Mutating a minibinder against a bacterial AIG2 family protein

Target, the AIG2 family protein: MNKTDNEIYLRLFVYGTLKRGFWNHDRFCSRAVNIEPATTWGRLYHLPAGFPALEVPETCILAHGTADPIADARTQNSAELSGNAMAQPDGDWDLVHGELMTFANPAFDLPPIDRLEGFNPDGRSMYRRVLVTVSSENQIRPVWLYHYDLGHNGQRVASGQWNQA

Starting binder: QGPFLYILENDGFTERELRQALKKLKANKAQLERLLEEADEDDEDRIDQIEFQIEKVEEVIATVIKKLRRKSQ

Backbone model:
């Protein structure tokens, strides 16, 4: 069996409609090869349109997404995490609960999700895709997520858990 | 995650589903308009981003209205 560059995996933290049991999961995440519970620091909001938004601390952003999913998976894999990478950040932040999803073919698997989220690396985006530290199964890892910073006047979900639909 | 763009790319939604989406989109637009009214007038980047979000919601609203009119004809 040959283990080569074509096994470069991309990790995505999801906190809303892409989670198992929610509207967008089956269409966009059915190709995930692993799904596990995970947490990250942020502020979770419920928007009037019926979907969530996640704001993460600026100091926690390790990288910004690009138009190239393979390059982004390599950025993810090369990120070096400090010993305190999951330390509670300064400010009013919650632990946000979601799912860490692993995709084995990011060139195929990621672009439909970027379109769903309105991420446009060459222009203005609805959500920006950013790399942050995520905790899962007592490990910390760099993981991509969709960041939205216009939710602060919305309904804050202080528990960090967006309810089932 | 999951803006209404996914719904608009699929033509399989019923009239009832489109009307529900329209109601929610208008509520979201109203929230963005309140954010714009409350924004610091000196924070140009924030004002620009809110205006962009409003423009996108308006495009989606217009598309939903167009789909509703086709179902009523």
């Amino acid at each position: 069996m040959n283990k080569t560059d074509n096994e470069i995996y991309l990790r995505l933290f999801v906190y809303g409609t892409l989670k198992r049991g929610f509207w967008n999961h089956d269409r966009f995440c059915s190709r995930a090869v692993n799904i596990e519970p995970a947490t990250t620091w942020g502020r979770l909001y419920h928007l009037p349109a019926g979907f969530p938004a996640l704001e993460v601390p600026e100091t926690c952003i390790l990288a910004h997404g690009t138009a190239d999913p393979i390059a982004d998976a390599r950025t993810q894999n090369s990120a070096e995490l400090s010993g305190n990478a999951m330390a509670q950040p300064d400010g009013d932040w919650d632990l946000v609960h979601g799912e860490l999803m692993t995709f084995a073919n990011p060139a195929f698997d990621l672009p439909p999700i970027d379109r769903l989220e309105g991420f446009n690396p060459d222009g203005r985006s609805m959500y920006r895709r950013v790399l942050v530290t995520v905790s899962s199964e007592n490990q910390i890892r760099p993981v991509w997520l969709y960041h939205y910073d216009l939710g602060h006047n919305g309904q804050r979900v202080a528990s960090g858990q967006w309810n089932q639909a | 995650q999951g803006p209404f763009l996914y719904i608009l790319e699929n033509d399989g939604f019923t009239e009832r589903e489109l009307r529900q989406a329209l109601k929610k989109l208008k509520a979201n637009k109203a929230q963005l308009e309140r954010l714009l009214e409350e924004a610091d007038e000196d924070d140009e980047d924030r004002i620009d981003q809110i205006e962009f979000q409003i423009e996108k919601v308006e495009e989606v609203i217009a598309t939903v209205i167009k789909k509703l009119r086709r179902k009523s004809q």

All structures and outcomes here were predicted by computation, and none was measured in the lab.

The first mutant combined Gln31 to Glu, Asp48 to Glu and Ile50 to Leu, and the predicted effect was negative. In the starting binder, Gln31 lay against target Pro48, Ile50 against target Leu150, and the backbone of Asp48 hydrogen-bonded to target Arg124. The mutant had no reliable docking position, so the harm could not be traced to one mutation.

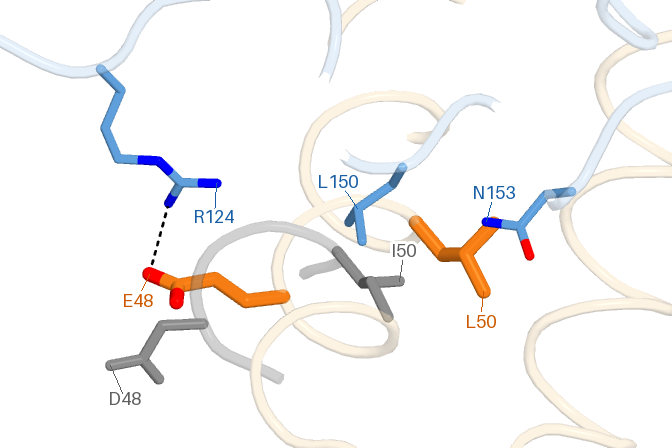
Asp48 to Glu and Ile50 to Leu near target Arg124, Leu150 and Asn153, with old side chains gray, new ones orange and target residues blue. In every panel, a dashed line is a polar contact in that particular model; the description keeps to bonds found in a majority of the models.

Leu35 to Met, in the binder's second helix, had a negative predicted effect. Leucine had rested on target Leu150, His152 and Asn153, whereas the methionine version could not be placed with confidence. A longer, more flexible chain may have suited that patch less well.

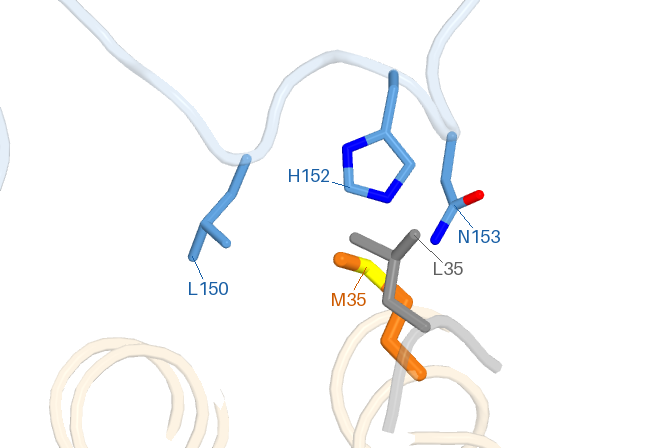
Leu35 to Met beside target Leu150, His152 and Asn153.

For Lys24 to Gln, Gln31 to Asn and Gln49 to Met together, the prediction was negative. Lys24 and Gln31 had touched target Ala49 and Pro48, and Gln49 had hydrogen-bonded to the backbone of target Ser125. Methionine's side chain cannot replace that bond, but the mutant's uncertain placement left the cause open.

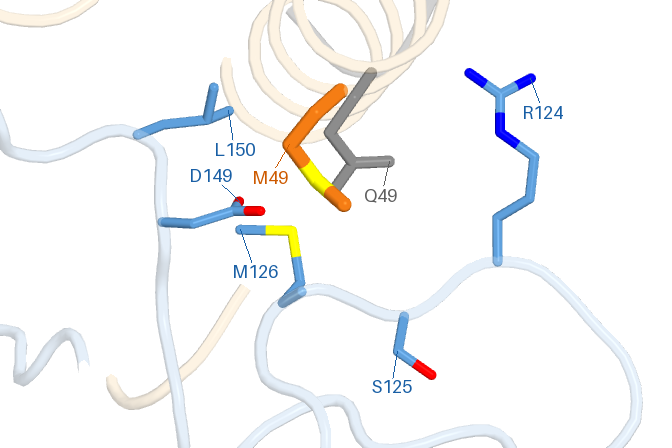
Gln49 to Met, overlaid on the earlier pose, near target Arg124, Ser125 and Met126.

Ala27 to Lys, Leu35 to Arg and Lys56 to Asp gave a negative predicted effect. The original residues had grazed target Pro48, covered the target's Leu150 patch and leaned on target Met126, respectively. These mutations added two charges and reversed another, and no dependable complex emerged to separate their effects.

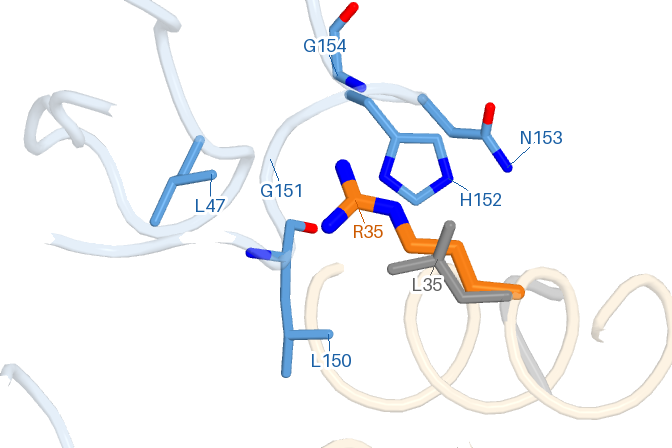
Leu35 to Arg, overlaid on the earlier pose, near target Leu150, His152 and Asn153.

With Phe52 to Leu, in the third helix, the predicted effect was negative. The ring had lain across target Arg124, Ser125 and Met126, and the mutant had no trustworthy pose, suggesting that hydrophobicity alone was insufficient. The starting binder remained the current lead.

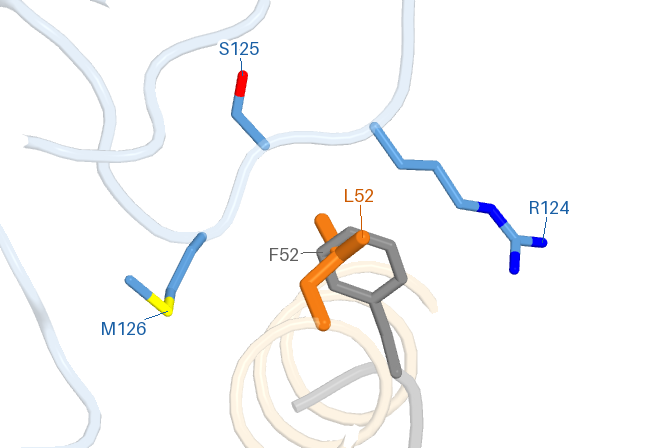
Phe52 to Leu beside target Arg124, Ser125 and Met126.

With Tyr6 to Asp, in the first helix, the predicted effect was positive. Tyrosine's packing on target Trp23 gave way to a salt bridge with target Arg27, and binder Asn28 gained a hydrogen bond to the backbone of target Ala49. Either could have helped, and this mutant became the current lead.

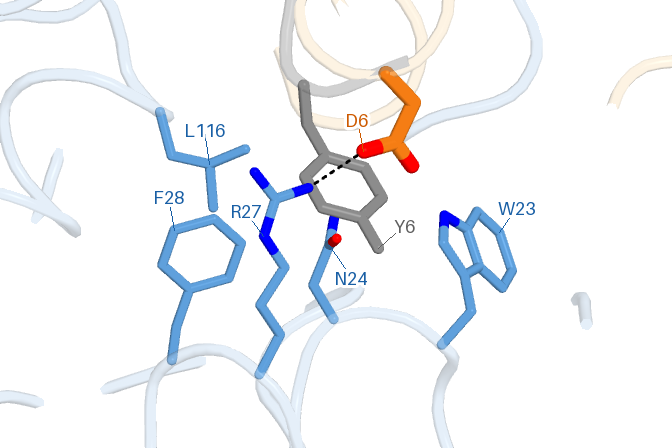
Tyr6 to Asp near target Trp23 and Arg27.

Gln1 to Asn, at the binder's N-terminus, came out negative in the prediction. Glutamine had contacted target Phe51 and Glu117. The shorter amide kept Glu117, left Phe51 and engaged target Tyr15, Thr17 and Tyr127. Meanwhile binder Phe4 lost target Met126, and binder Asn28 lost target Pro48 and its bond to Ala49, so local gains apparently came at a cost elsewhere.

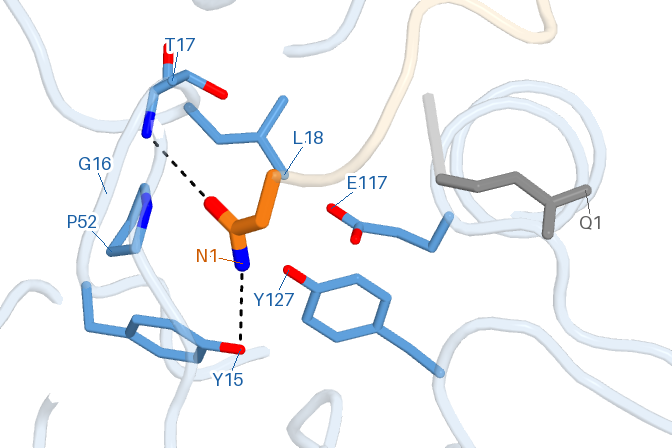
Gln1 to Asn, with the old binder overlaid on the new pose, near target Tyr15, Thr17 and Glu117.

Gln31 to Met, in the second helix, had a large positive predicted effect. Methionine gave up a hydrogen bond to the backbone of target Asn153 but kept the packing on that residue and target Pro48, and reached target Leu47. Binder Gln53 gained packing and a hydrogen bond with target Tyr148, while binder Leu35 lost Asn153. A nonpolar chain probably suited the greasy Leu47 and Pro48 surface better, and the mutation joined the current lead.

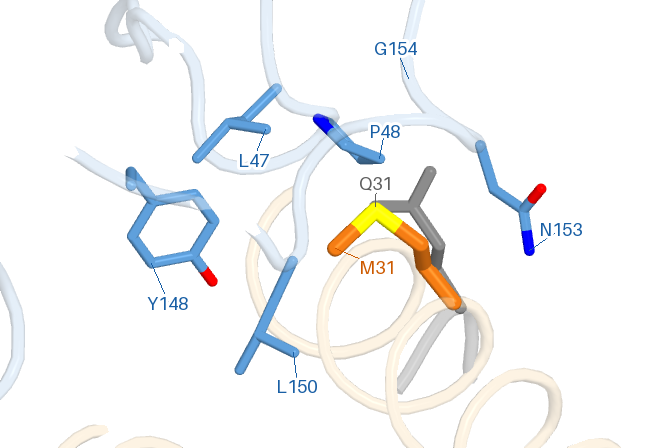
Gln31 to Met near target Leu47, Pro48 and Asn153.

Phe52 to Arg had a large negative predicted effect. The ring's packing on target Arg124 through Met126 was replaced by no convincing arrangement at all. Putting a positive charge beside Arg124 may have compounded the loss of the ring.

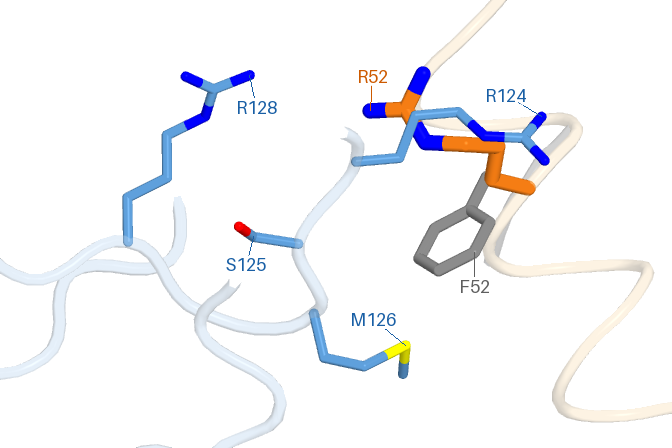
Phe52 to Arg, overlaid on the earlier pose, near target Arg124, Met126 and Arg128.

Asn28 to His, Leu35 to Ile and Glu55 to Asn were together predicted to be neutral. Histidine kept asparagine's contacts and added target Leu47, while isoleucine covered target Leu150 and His152 as leucine had. Position 55 lost its salt bridge to target Arg124, but binder Asp45 formed one, perhaps compensating. The current lead was unchanged.

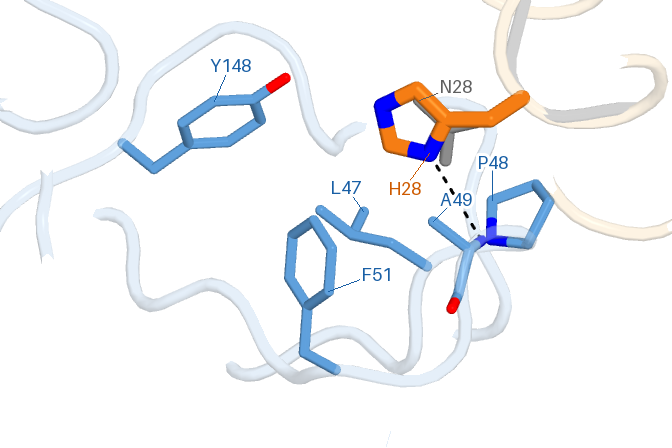
Asn28 to His near target Leu47, Pro48 and Ala49.

Pro3 to Gly, Asp6 to Tyr and Asn28 to Gln were together predicted to be positive. Glycine only brushed target Phe51, where proline had packed. Asp6 no longer had a stable partner in the current lead, and the restored tyrosine returned to target Trp23. Gln28 kept asparagine's contacts, while binder Met31 lost target Leu47. Binder Gln1 gained target Leu18 and hydrogen bonds to the backbone of target Tyr15 and Gly16, possibly because glycine freed the terminus. No mutation could be credited alone, and all three were carried forward.

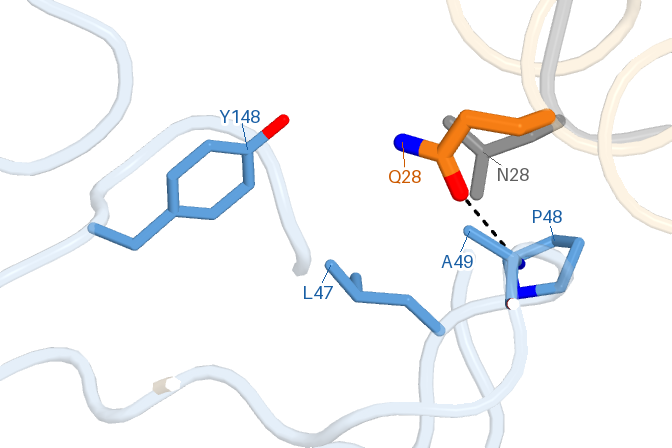
Asn28 to Gln near target Pro48 and Ala49.

Glu9 to Asp made essentially no predicted difference. The shorter acid barely reached target Arg27 and lost the salt bridge. New contacts from binder Gly2 to target Thr17, and from binder Arg46 to target Asp149 and Leu150, may have offset this. Glu9 stayed.

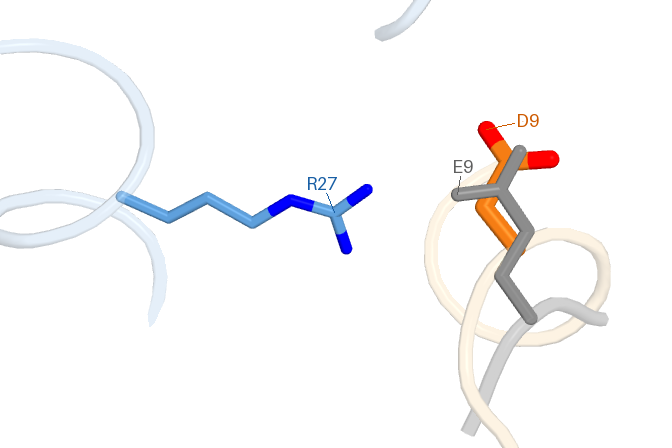
Glu9 to Asp beside target Arg27.

The predicted effect of Val60 to Leu was neutral. Neither side chain at this third-helix position held a steady contact with the target, and the contact shifts elsewhere brought no net benefit. Val60 was retained.

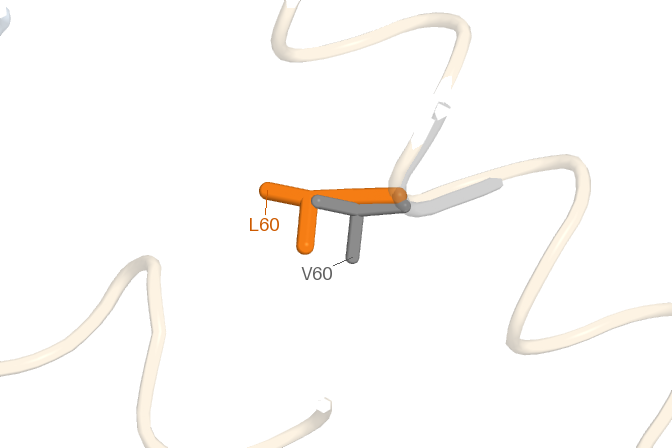
Val60 to Leu, with no target residue close enough to draw.

For Gln1 to Leu, the predicted effect was negative. Glutamine had nestled among target Val14, Tyr15, Leu18 and Glu117, hydrogen-bonding to the backbone of target Tyr15 and Gly16. Leucine, lacking an amide, lost those bonds and lay against target Phe51, Glu117 and Tyr127. Binder Gly2 and Gln53 also lost hydrogen bonds. The site seemed to need glutamine's polar tip as well as its reach.

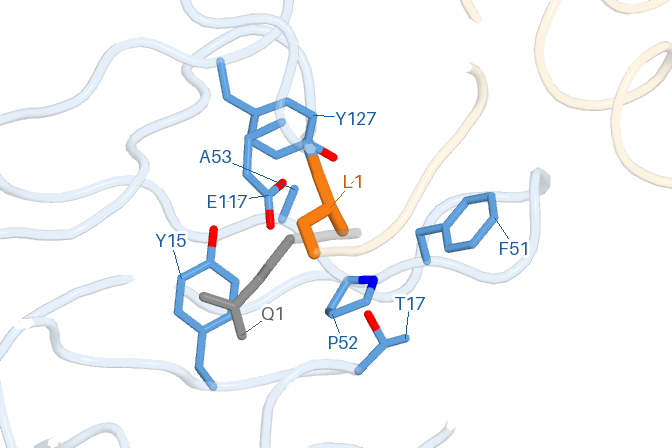
Gln1 to Leu near target Tyr15, Phe51, Glu117 and Tyr127.

Leu35 to Gln left the prediction about level. Glutamine still packed on target Leu150 and His152, and added hydrogen bonds to Leu150's backbone and target Asn153. These may only have repaid the cost of taking an amide out of water, and the current lead kept leucine.

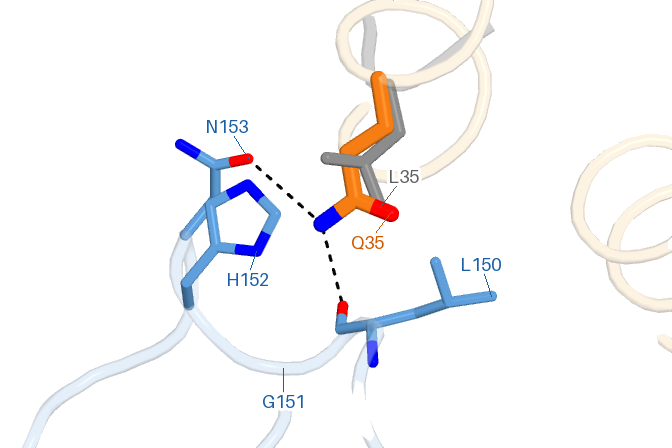
Leu35 to Gln near target Leu150, His152 and Asn153.

The predicted effect of Phe52 to Asp was strongly negative. Aspartate formed a salt bridge with target Arg124 but lost the ring's packing, and neighboring binder Gln53 lost its hydrogen bonds to target Ser125, Met126 and Tyr148. Charge pairing apparently could not substitute for a broad aromatic face.

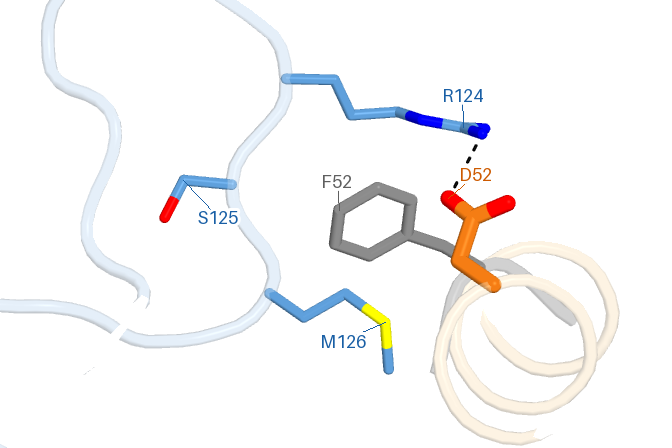
Phe52 to Asp beside target Arg124, Ser125 and Met126.

Combining Gln1 to Met, Ala27 to Tyr and Glu55 to Trp produced a large negative predicted effect. Methionine lost glutamine's hydrogen bonds and rested on target Phe51 and Tyr127. Tyrosine, like alanine, only grazed target Pro48, and tryptophan gave up the salt bridge to target Arg124 without finding a partner. The loss at position 1 echoed the leucine mutant, though its share was not isolated.

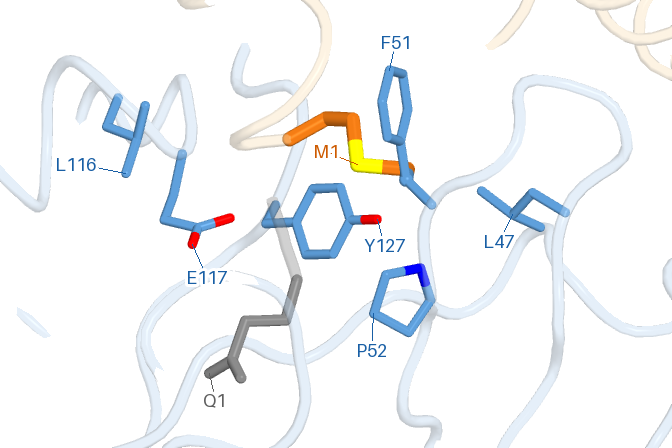
Gln1 to Met, with the old binder overlaid on the new pose, near target Phe51, Glu117 and Tyr127.

Gln28 to Ala, Arg46 to Gln and Phe52 to Met were strongly negative in the prediction. Alanine still touched target Ala49 but lost the hydrogen bond to it and the packing on target Pro48. Position 46 was marginal before and after, and methionine touched the same target residues as the ring had. Binder Phe4, Glu9 and Met31 also lost contacts. Either the trimmed amide or the missing ring could have contributed.

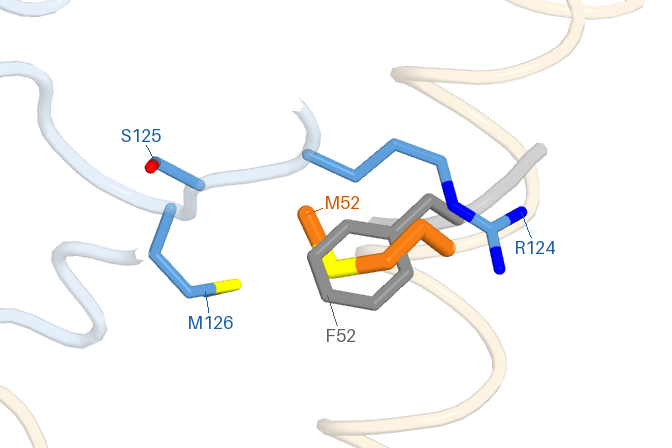
Phe52 to Met beside target Arg124, Ser125 and Met126.

The best design overall carried Pro3 to Gly, Asn28 to Gln and Gln31 to Met, with position 6 back at tyrosine. It was predicted to be far better than the start, with a confidently modelled interface.

Final binder: QGGFLYILENDGFTERELRQALKKLKAQKAMLERLLEEADEDDEDRIDQIEFQIEKVEEVIATVIKKLRRKSQ

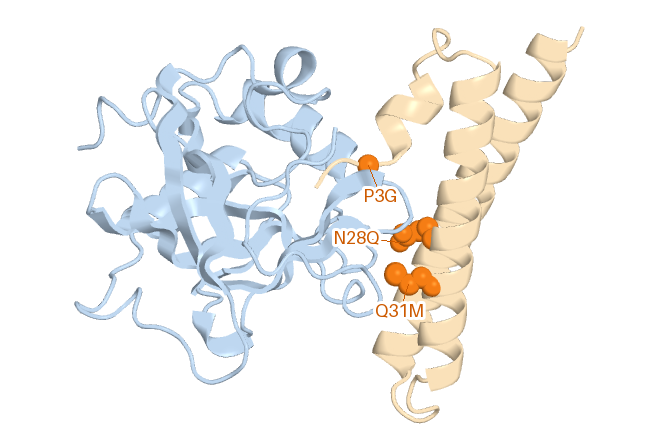
The final complex, with the target pale blue, the binder pale orange and side chains that differ from the start as orange spheres.

Against this target, the predictions favored Phe at binder position 52, covering target Arg124 through Met126, with binder Gln53 beside it hydrogen-bonding to that loop and target Tyr148. They favored Gln at position 1, reaching the backbone of target Tyr15 and Gly16, and nonpolar Met at position 31 against target Pro48. Asn, Gln and His at position 28 could each hydrogen-bond to the backbone of target Ala49. Position 35 accepted Leu, Gln or, among other mutations, Ile over target Leu150, though Met fared worse in the starting binder. The salt bridges from binder Glu9 and Glu55 looked replaceable. The predictions argued most clearly against swapping the ring at position 52 for an aliphatic or charged side chain, and against shortening Gln1 or making it hydrophobic.